# Reading a nanobody interface on a cupin protein

The target is a cupin type-2 domain-containing protein, a member of a family known for its compact β-barrel fold. The site considered here combines strands near its C-terminus with neighboring loops and short helical stretches, and the binder is a nanobody, a single antibody domain with three binding loops called CDR1, CDR2 and CDR3.

Target sequence: MRTIKRNAFALLTIVTLLFTACNNSKNNNEMETSNNKVINQIFPKGEKINNDYFSGTAWLQMLVTDKENFDLTIGNVIFEPGVRNNWHSHPGGQILLCTKGQGYYQQKDKPIQLLNVGDVVEIHADVVHWHGATPDSEFEHIAISPQSHKGAVIWMEPVTDEEYNSYSSK

Starting nanobody sequence: QVQLVESGGGLVQAGGSLRLSCAASGFTDEIVFMAWFRRAPGKEREFVAAITWDNGKTFYTDSVKGRFTISRDHAKNTVSLQMNSLRPEDTAVYYCATQTWSSPEEYWGQGTRVTVSA

Structure prediction before any mutation:
């Protein structure tokens, strides 16, 4: 018996602007209303992440996937309020570019850092960490995964509620 | 085509040792890391240990640090988990997992059962 689990990165992304209701049937079912302004959405929301390594709903849009030529991947990730991923490491490192909302980042054995729009997190290879949204805000960031030939993510245990709620502004 | 085959599970008394092995075969591109996960009765699968294939960096969940040692053999495409000072809470089905250079998909073995009696 063999167990094969798909990673969340193989999701279809659809960005569609609707002008009128009469064209909706030819576009994707998840159309934005005609009153939604594309200018407030720099990158598409993408698809729901469908794996066991997130405590709730998060979304991924892959932006750069040609790792054979670039030796990196780039994605846009959106966490719903209160959602975080498991402890993990990136064998090639990771860079987060925070673009919307407010988040947490924690390196193992360090206190939680609050993340705001414009913050950049440089995560060296093999550093065990997690990140996610604060309880009252969504959190959106670009994830850059360099040296992708070394593997994507080594997922570890869930972040407990006690760990997640340990943030102190002091 | 691709296979991960675990072995070395069994029944052991608390304080004892076991050595698990996982052999990878049928992969057409480079393995980039290998890992062990476990599922205890009635619980979700949890991370135990991992090792990167190129430089041998190791990672352990806190509850096994100092007791378990992961190691790799490049020539045989195998990973091993030496489990010492076993406790009843280490009772689980242990799964081997890997990723390859060309795919972010995780590949999983069928698991090997470890039972630690008081």
């Amino acid at each position: 018996m063999r167990t094969i689990k798909r990673n969340a990165f193989a999701l279809l992304t659809i960005v569609t602007l609707l002008f009128t209701a009469c064209n909706n049937s030819k576009n994707n079912n998840e159309m934005e209303t005609s009153n939604n302004k594309v200018i407030n959405q720099i990158f598409p929301k993408g698809e729901k992440i469908n794996n066991d390594y997130f405590s709730g709903t998060a979304w991924l849009q892959m932006l750069v996937t040609d790792k054979e030529n670039f030796d990196l991947t780039i994605g846009n990730v959106i966490f719903e309020p209160g959602v975080r991923n498991n402890w993990h490491s990136h064998p090639g490192g990771q860079i987060l570019l925070c673009t919307k909302g407010q988040g947490y980042y924690q390196q193992k054995d360090k206190p939680i850092q609050l993340l705001n729009v414009g913050d950049v997190v440089e995560i060296h290879a093999d550093v065990v960490h997690w990140h996610g949204a604060t309880p009252d805000s969504e959190f959106e960031h670009i994830a850059i995964s360099p040296q992708s030939h070394k593997g994507a993510v080594i997922w570890m245990e869930p972040v407990t509620d006690e760990e997640y709620n340990s943030y102190s502004s002091k | 085509q691709v296979q991960l085959v675990e072995s070395g599970g069994g029944l052991v008394q608390a304080g004892g040792s076991l050595r698990l092995s996982c052999a990878a075969s049928g992969f057409t591109d480079e393995i980039v890391f290998m890992a062990w996960f476990r599922r205890a009765p009635g619980k979700e699968r949890e991370f135990v240990a991992a090792i990167t294939w190129d430089n041998g960096k190791t990672f352990y969940t806190d509850s096994v640090k100092g007791r378990f040692t992961i190691s790799r053999d490049h020539a045989k495409n195998t990973v091993s988990l030496q489990m010492n000072s076993l406790r009843p809470e280490d009772t689980a089905v242990y799964y081997c997992a890997t990723q390859t250079w060309s795919s972010p998909e995780e590949y999983w073995g069928q698991g090997t059962r470890v039972t630690v009696s008081a």

All structures and binding effects described here are computed, and nothing has been measured. Residues are numbered sequentially along each chain, without an antibody numbering scheme. Each design makes one edit to the best design so far and is compared with it.

## CDR2 and its edge

Lys57→Ile, in the nanobody's CDR2, is predicted to be severely damaging. The original lysine lies against target Asp126, placing a long, positively charged side chain beside an acidic one. Isoleucine is shorter, branched and nonpolar, and with it the nanobody cannot be placed reliably on the target. Losing a suitable partner for the aspartate is a plausible cause, and Lys57 stays.

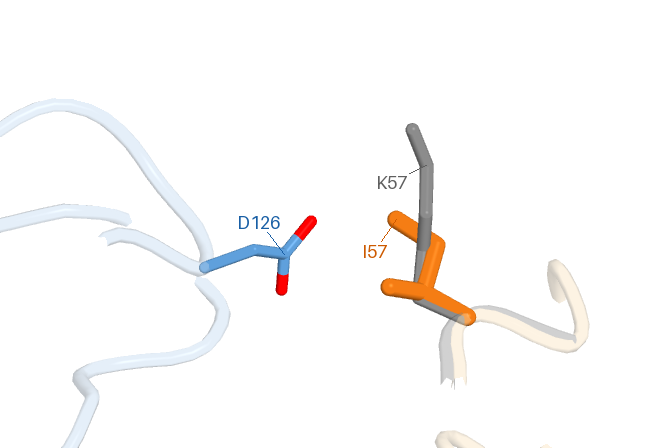
Lys57→Ile is overlaid on the earlier design's pose, with the old side chain in gray, the new one in orange and target Asp126 in blue. Dashes in these pictures mark polar contacts in a single prediction; the text counts only contacts that most of the models share.

With Asn55→Gly, two positions earlier in the same loop, the design is expected to be a stronger binder. Neither residue holds a steady contact with the target, so direct contacts do not explain the gain. The nanobody's pose does shift, and glycine may let the loop turn more comfortably, since it accepts backbone angles that most residues resist. Gly55 is carried forward.

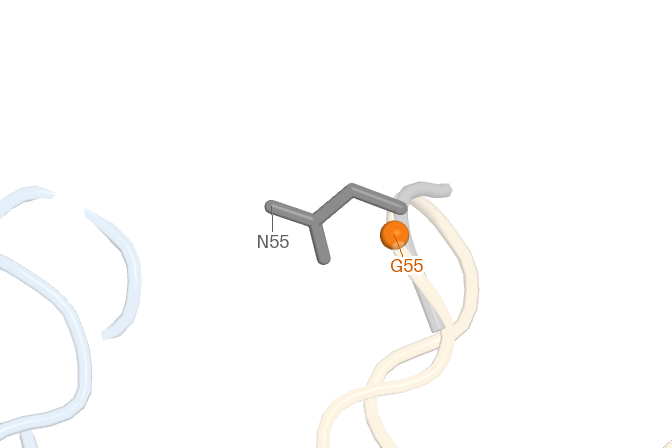
Asn55→Gly is shown in CDR2, with no target residue near enough to draw.

## Across the three binding loops

The CDR1 edit Val32→Ile is expected to give a much weaker binder. Valine rests against target Lys150 and Gly151, where a helical stretch gives way to a loop. Isoleucine adds just one carbon, yet no dependable binding pose remains. Because the target's glycine has no side chain, position 32 probably sits close to the backbone, with little room to grow.

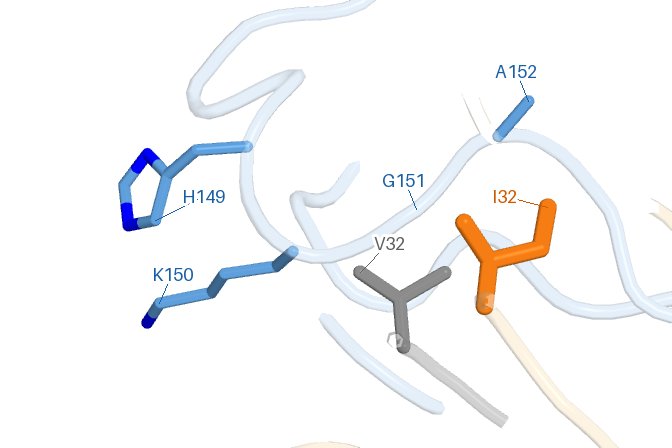
Val32→Ile is shown beside target His149, Lys150, Gly151 and Ala152.

In CDR3, Ser103→Val is predicted to be tolerated, with no clear gain or loss. The pose moves, but neither the polar serine nor the nonpolar valine engages the target consistently. That suggests the interface asks little of this side chain, and the best design so far keeps its serine.

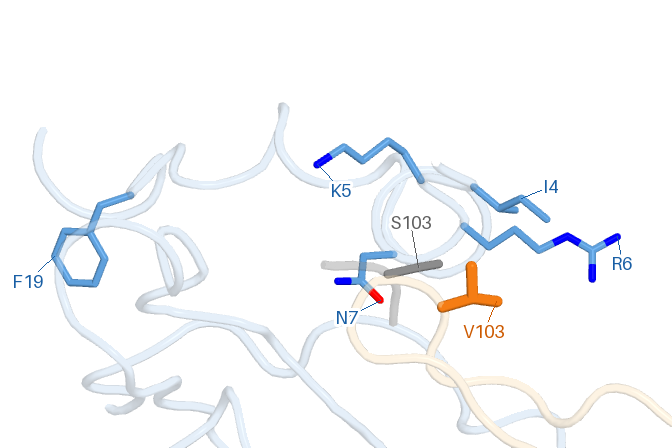
Ser103→Val appears with target Ile4, Lys5, Arg6, Asn7 and Phe19.

Back in CDR2, Lys57→His is predicted to be highly damaging. Where lysine meets target Asp126, the histidine design has no trustworthy bound arrangement. Histidine is polar, but it is shorter than lysine and mostly uncharged at neutral pH. Taken with the isoleucine result, this suggests that polarity alone cannot replace lysine's reach and charge.

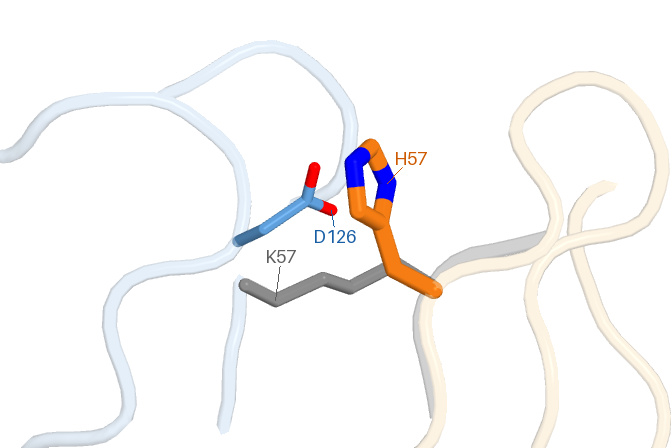
Lys57→His is laid onto the earlier design's pose, next to target Asp126.

A design carrying Val32→Asp is expected to be a far weaker binder. Valine's fit against target Lys150 and Gly151 gives way to a complex too uncertain to interpret. An acid near a lysine can look attractive, but touching a lysine does not mean facing its charged tip. Aspartate may instead have to shed water against the target's backbone, with nothing to compensate its charge.

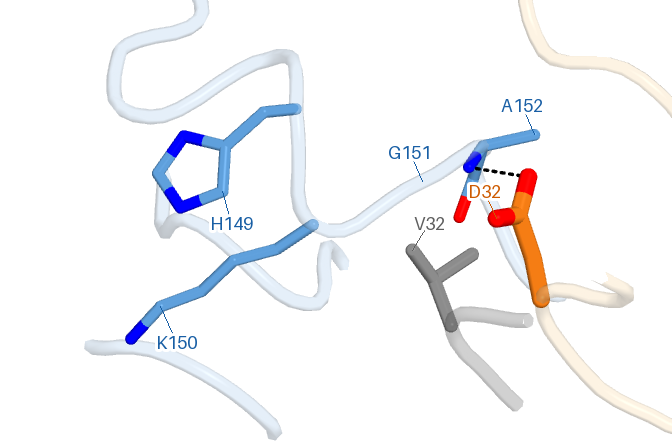
Val32→Asp is drawn with the target stretch from His149 to Ala152.

Pro104→Met, in CDR3, leaves predicted binding about the same. Proline touches target Val15 and Thr16, whereas methionine, in a shifted pose, leans on target Lys67. Nanobody Ser102 also gains a backbone hydrogen bond to that lysine. The more flexible loop seems to trade one set of contacts for another of similar worth, and the edit is not kept.

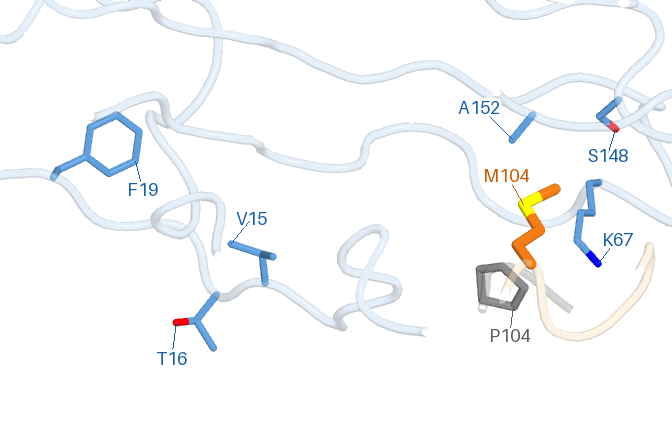
Pro104→Met is shown among target residues including Val15, Thr16 and Lys67.

## The aromatic side chains facing the strands

Phe59→Ala is predicted to be very damaging. This CDR2 phenylalanine spreads across target Ser89, Asp126, Val128, Ile154 and Met156, a largely nonpolar patch assembled from strands and a loop. Alanine leaves only a methyl group, and the design has no convincing placement on the target. The likely reason is that a broad ring can cover this patch and shield it from water, while a methyl cannot.

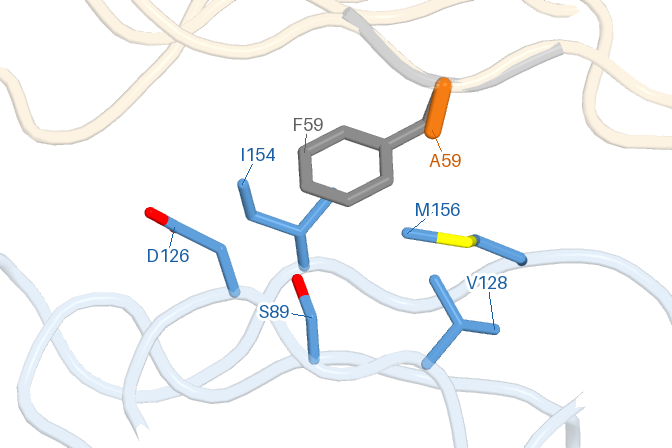
Phe59→Ala is overlaid on the earlier design's pose, with target Ser89, Asp126, Val128, Ile154 and Met156.

In CDR1, Phe33→Ile is expected to make the nanobody a much weaker binder. The phenylalanine ring sits against target Ile154, on a strand, and with isoleucine the binding geometry becomes unreliable. Both side chains are hydrophobic, so shape is the more likely issue. Isoleucine branches close to the backbone and offers neither the reach nor the flat face of a ring.

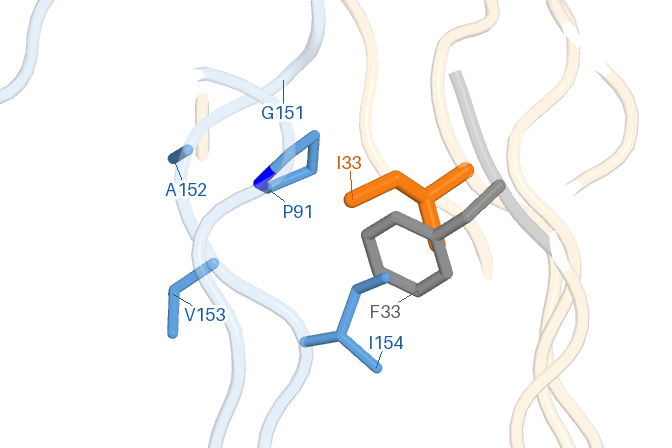
Phe33→Ile is shown with target Pro91 and the stretch from Gly151 to Ile154.

## Around the target's acidic residues and Ile154

The CDR3 edit Ser102→Tyr is predicted to be tolerated, without a clear benefit. Serine only grazes target Lys67, while tyrosine settles against neighboring Glu68 as the pose adjusts. An uncharged ring apparently gains little from lying on this charged helical stretch, so a new contact need not mean better predicted binding. Ser102 remains in the best design so far.

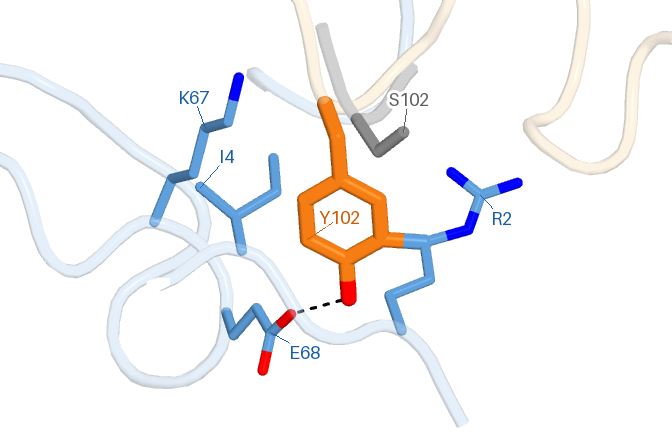
Ser102→Tyr appears beside target Arg2, Ile4, Lys67 and Glu68.

With Lys57→Tyr in CDR2, the design is expected to be a far weaker binder. No credible pose emerges once the lysine beside target Asp126 is replaced. Tyrosine has length and can donate a hydrogen bond, but it is bulky and neutral. Isoleucine, histidine and tyrosine all lack a full positive charge on a flexible chain, which is probably what this spot favors.

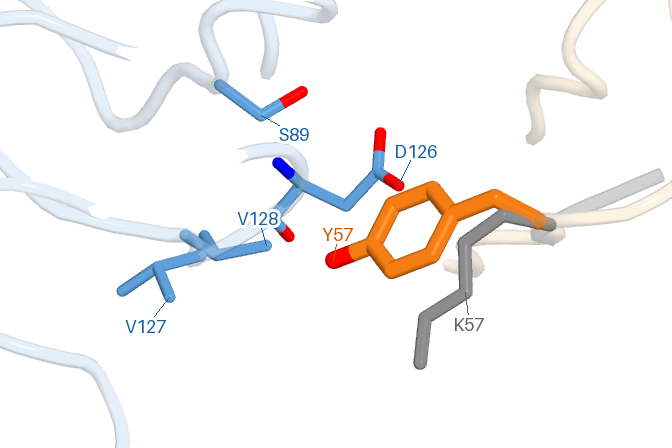
Lys57→Tyr is placed on the earlier design's pose, near target Ser89, Asp126, Val127 and Val128.

Phe33→Tyr is predicted to be tolerated, leaving the design about level with the best so far. The pose shifts, but tyrosine lies against target Ile154 just as phenylalanine does. Set beside the isoleucine design, this points to the aromatic ring as the useful feature. The extra hydroxyl brings no evident advantage, and Phe33 is retained.

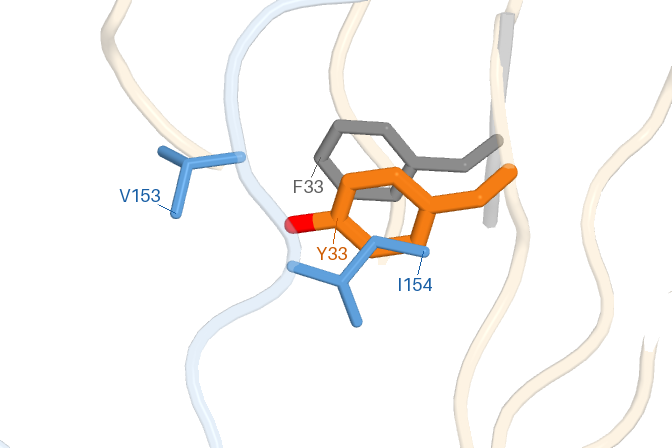
Phe33→Tyr is drawn next to target Val153 and Ile154.

## Along CDR3

Glu106→Lys is predicted to be severely damaging. The nanobody's glutamate both rests against target Tyr53, in a loop, and forms a hydrogen bond with it. With lysine, the model cannot settle on a reliable complex. A carboxylate can accept a hydrogen bond from a tyrosine hydroxyl and a charged lysine cannot, which may explain the loss, although the reversal of charge could also contribute.

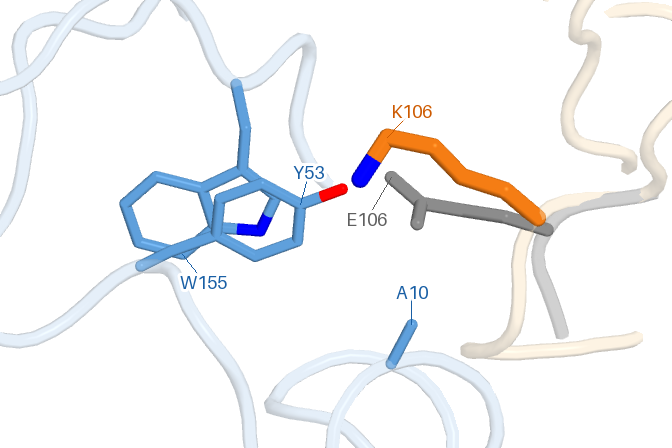
Glu106→Lys is overlaid on the earlier design's pose, with target Ala10, Tyr53 and Trp155.

Ser102→Trp is expected to yield a weaker binder. Serine's glancing contact with target Lys67 disappears, and tryptophan finds no lasting contact to replace it. Since tyrosine is tolerated here, an aromatic ring is not a problem in itself. The larger double ring may simply be harder to accommodate beside this polar surface.

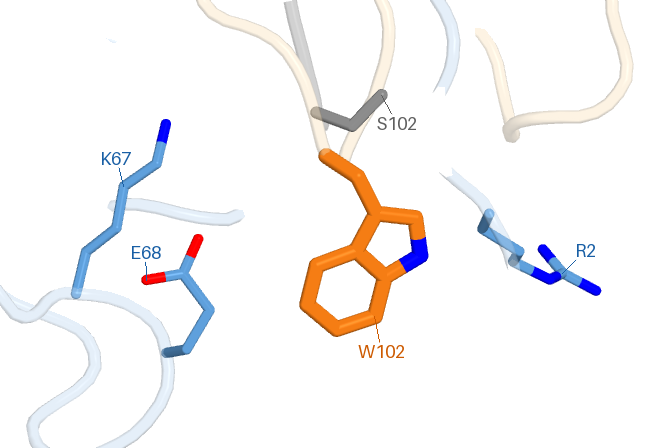
Ser102→Trp is shown with target Arg2, Lys67 and Glu68.

Next door, Ser103→Asn makes no appreciable difference to predicted binding. Like serine and valine, asparagine forms no persistent contact with the target. Position 103 therefore looks permissive, at least for these fairly small side chains, and the serine stays.

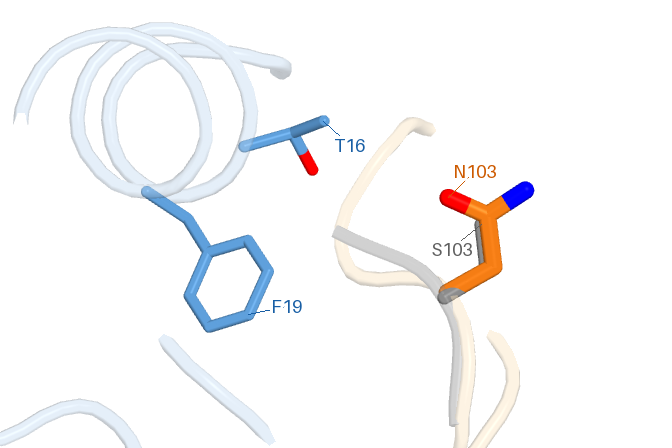
Ser103→Asn appears with target Thr16 and Phe19.

Ser102→Arg is predicted to be advantageous. In place of serine's faint touch on target Lys67, arginine forms a salt bridge with target Glu68. The pose shifts, and nanobody Trp101 gains a hydrogen bond to the backbone of target Ser148. Tyrosine reaches the same glutamate without benefit and tryptophan fares worse, so complementary charge is a better explanation than added size. Arg102 joins Gly55 in the best design so far.

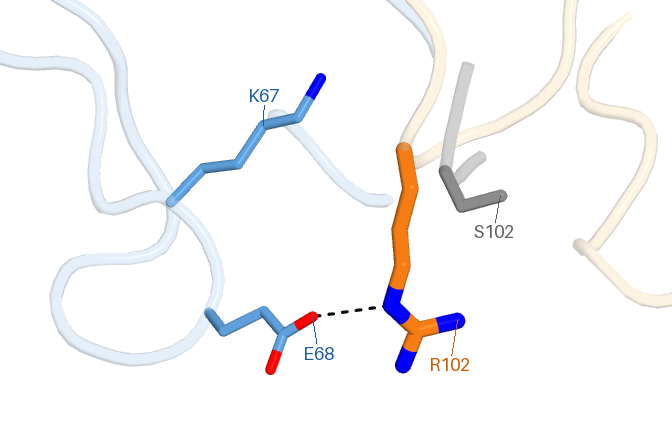
Ser102→Arg is drawn beside target Lys67 and Glu68.

## CDR1 beside target Lys150 and Gly151

With Val32→Thr, the design is expected to be a stronger binder. Threonine meets the same target residues as valine, Lys150 and Gly151, in a shifted pose, so the contacts alone do not explain the improvement. It has nearly valine's shape, with a hydroxyl replacing one methyl. That may suit a tight space lined by polar backbone, while avoiding isoleucine's extra bulk and aspartate's charge. Thr32 is kept.

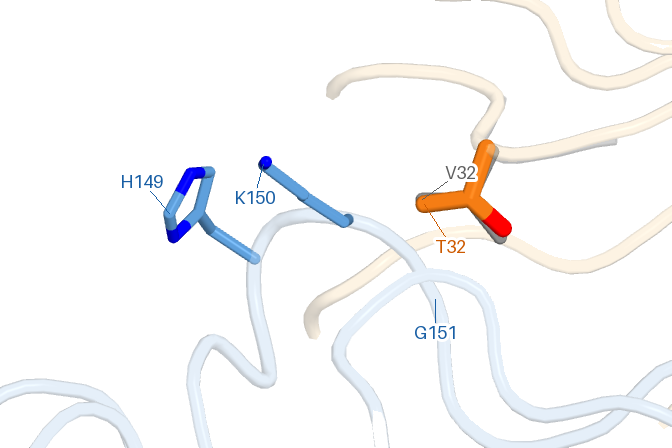
Val32→Thr is shown with target His149, Lys150 and Gly151.

## The whole interface

The best design overall carries Val32→Thr + Asn55→Gly + Ser102→Arg. It is expected to be a much stronger binder than the starting nanobody, although confidence in its modelled interface is only moderate.

Final nanobody sequence: QVQLVESGGGLVQAGGSLRLSCAASGFTDEITFMAWFRRAPGKEREFVAAITWDGGKTFYTDSVKGRFTISRDHAKNTVSLQMNSLRPEDTAVYYCATQTWRSPEEYWGQGTRVTVSA

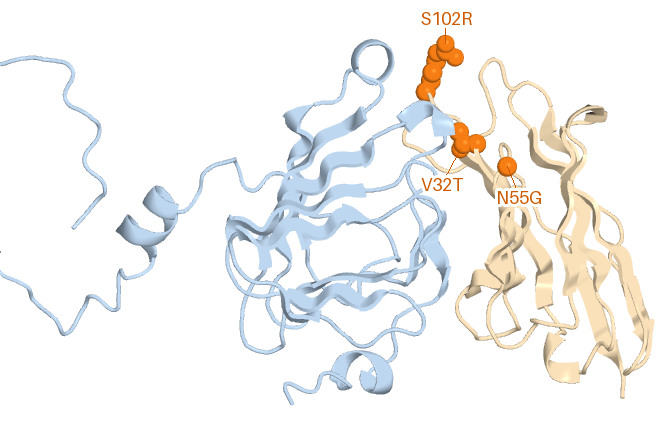
The final complex is shown with the target in pale blue, the nanobody in pale orange and the side chains that differ from the start as orange spheres.

## What this target wants from a binder

The predictions favor aromatic rings over the target's nonpolar strand surface. In the final model, nanobody Phe59 covers target Ser89, Asp126, Val128 and Met156, while nanobody Phe33 meets target Ile154, a role tyrosine can also fill. Beside them, position 32 does best with a compact, uncharged side chain against target Lys150 and Gly151, with threonine ahead of valine.

Around that center, the predictions favor matched polar partners: nanobody Lys57 beside target Asp126, nanobody Arg102 paired with target Glu68, and nanobody Glu106 hydrogen-bonded to target Tyr53. Glycine is preferred to asparagine at nanobody position 55, despite making no steady contact.

Other modelled contacts support the interface, though no edit tests them. Nanobody Trp101 lies against target Glu68 and His149 and makes a backbone hydrogen bond to target Lys67. From the nanobody's framework, Phe47 touches target Met156 and Asp62 forms a salt bridge with target Lys108.

The predictions argue against removing the nanobody's rings at 33 or 59, replacing Lys57, reversing the charge at 106, adding bulk or negative charge at 32, and placing tryptophan at 102. Positions 103 and 104 accept the alternatives tried, but offer no predicted gain from them.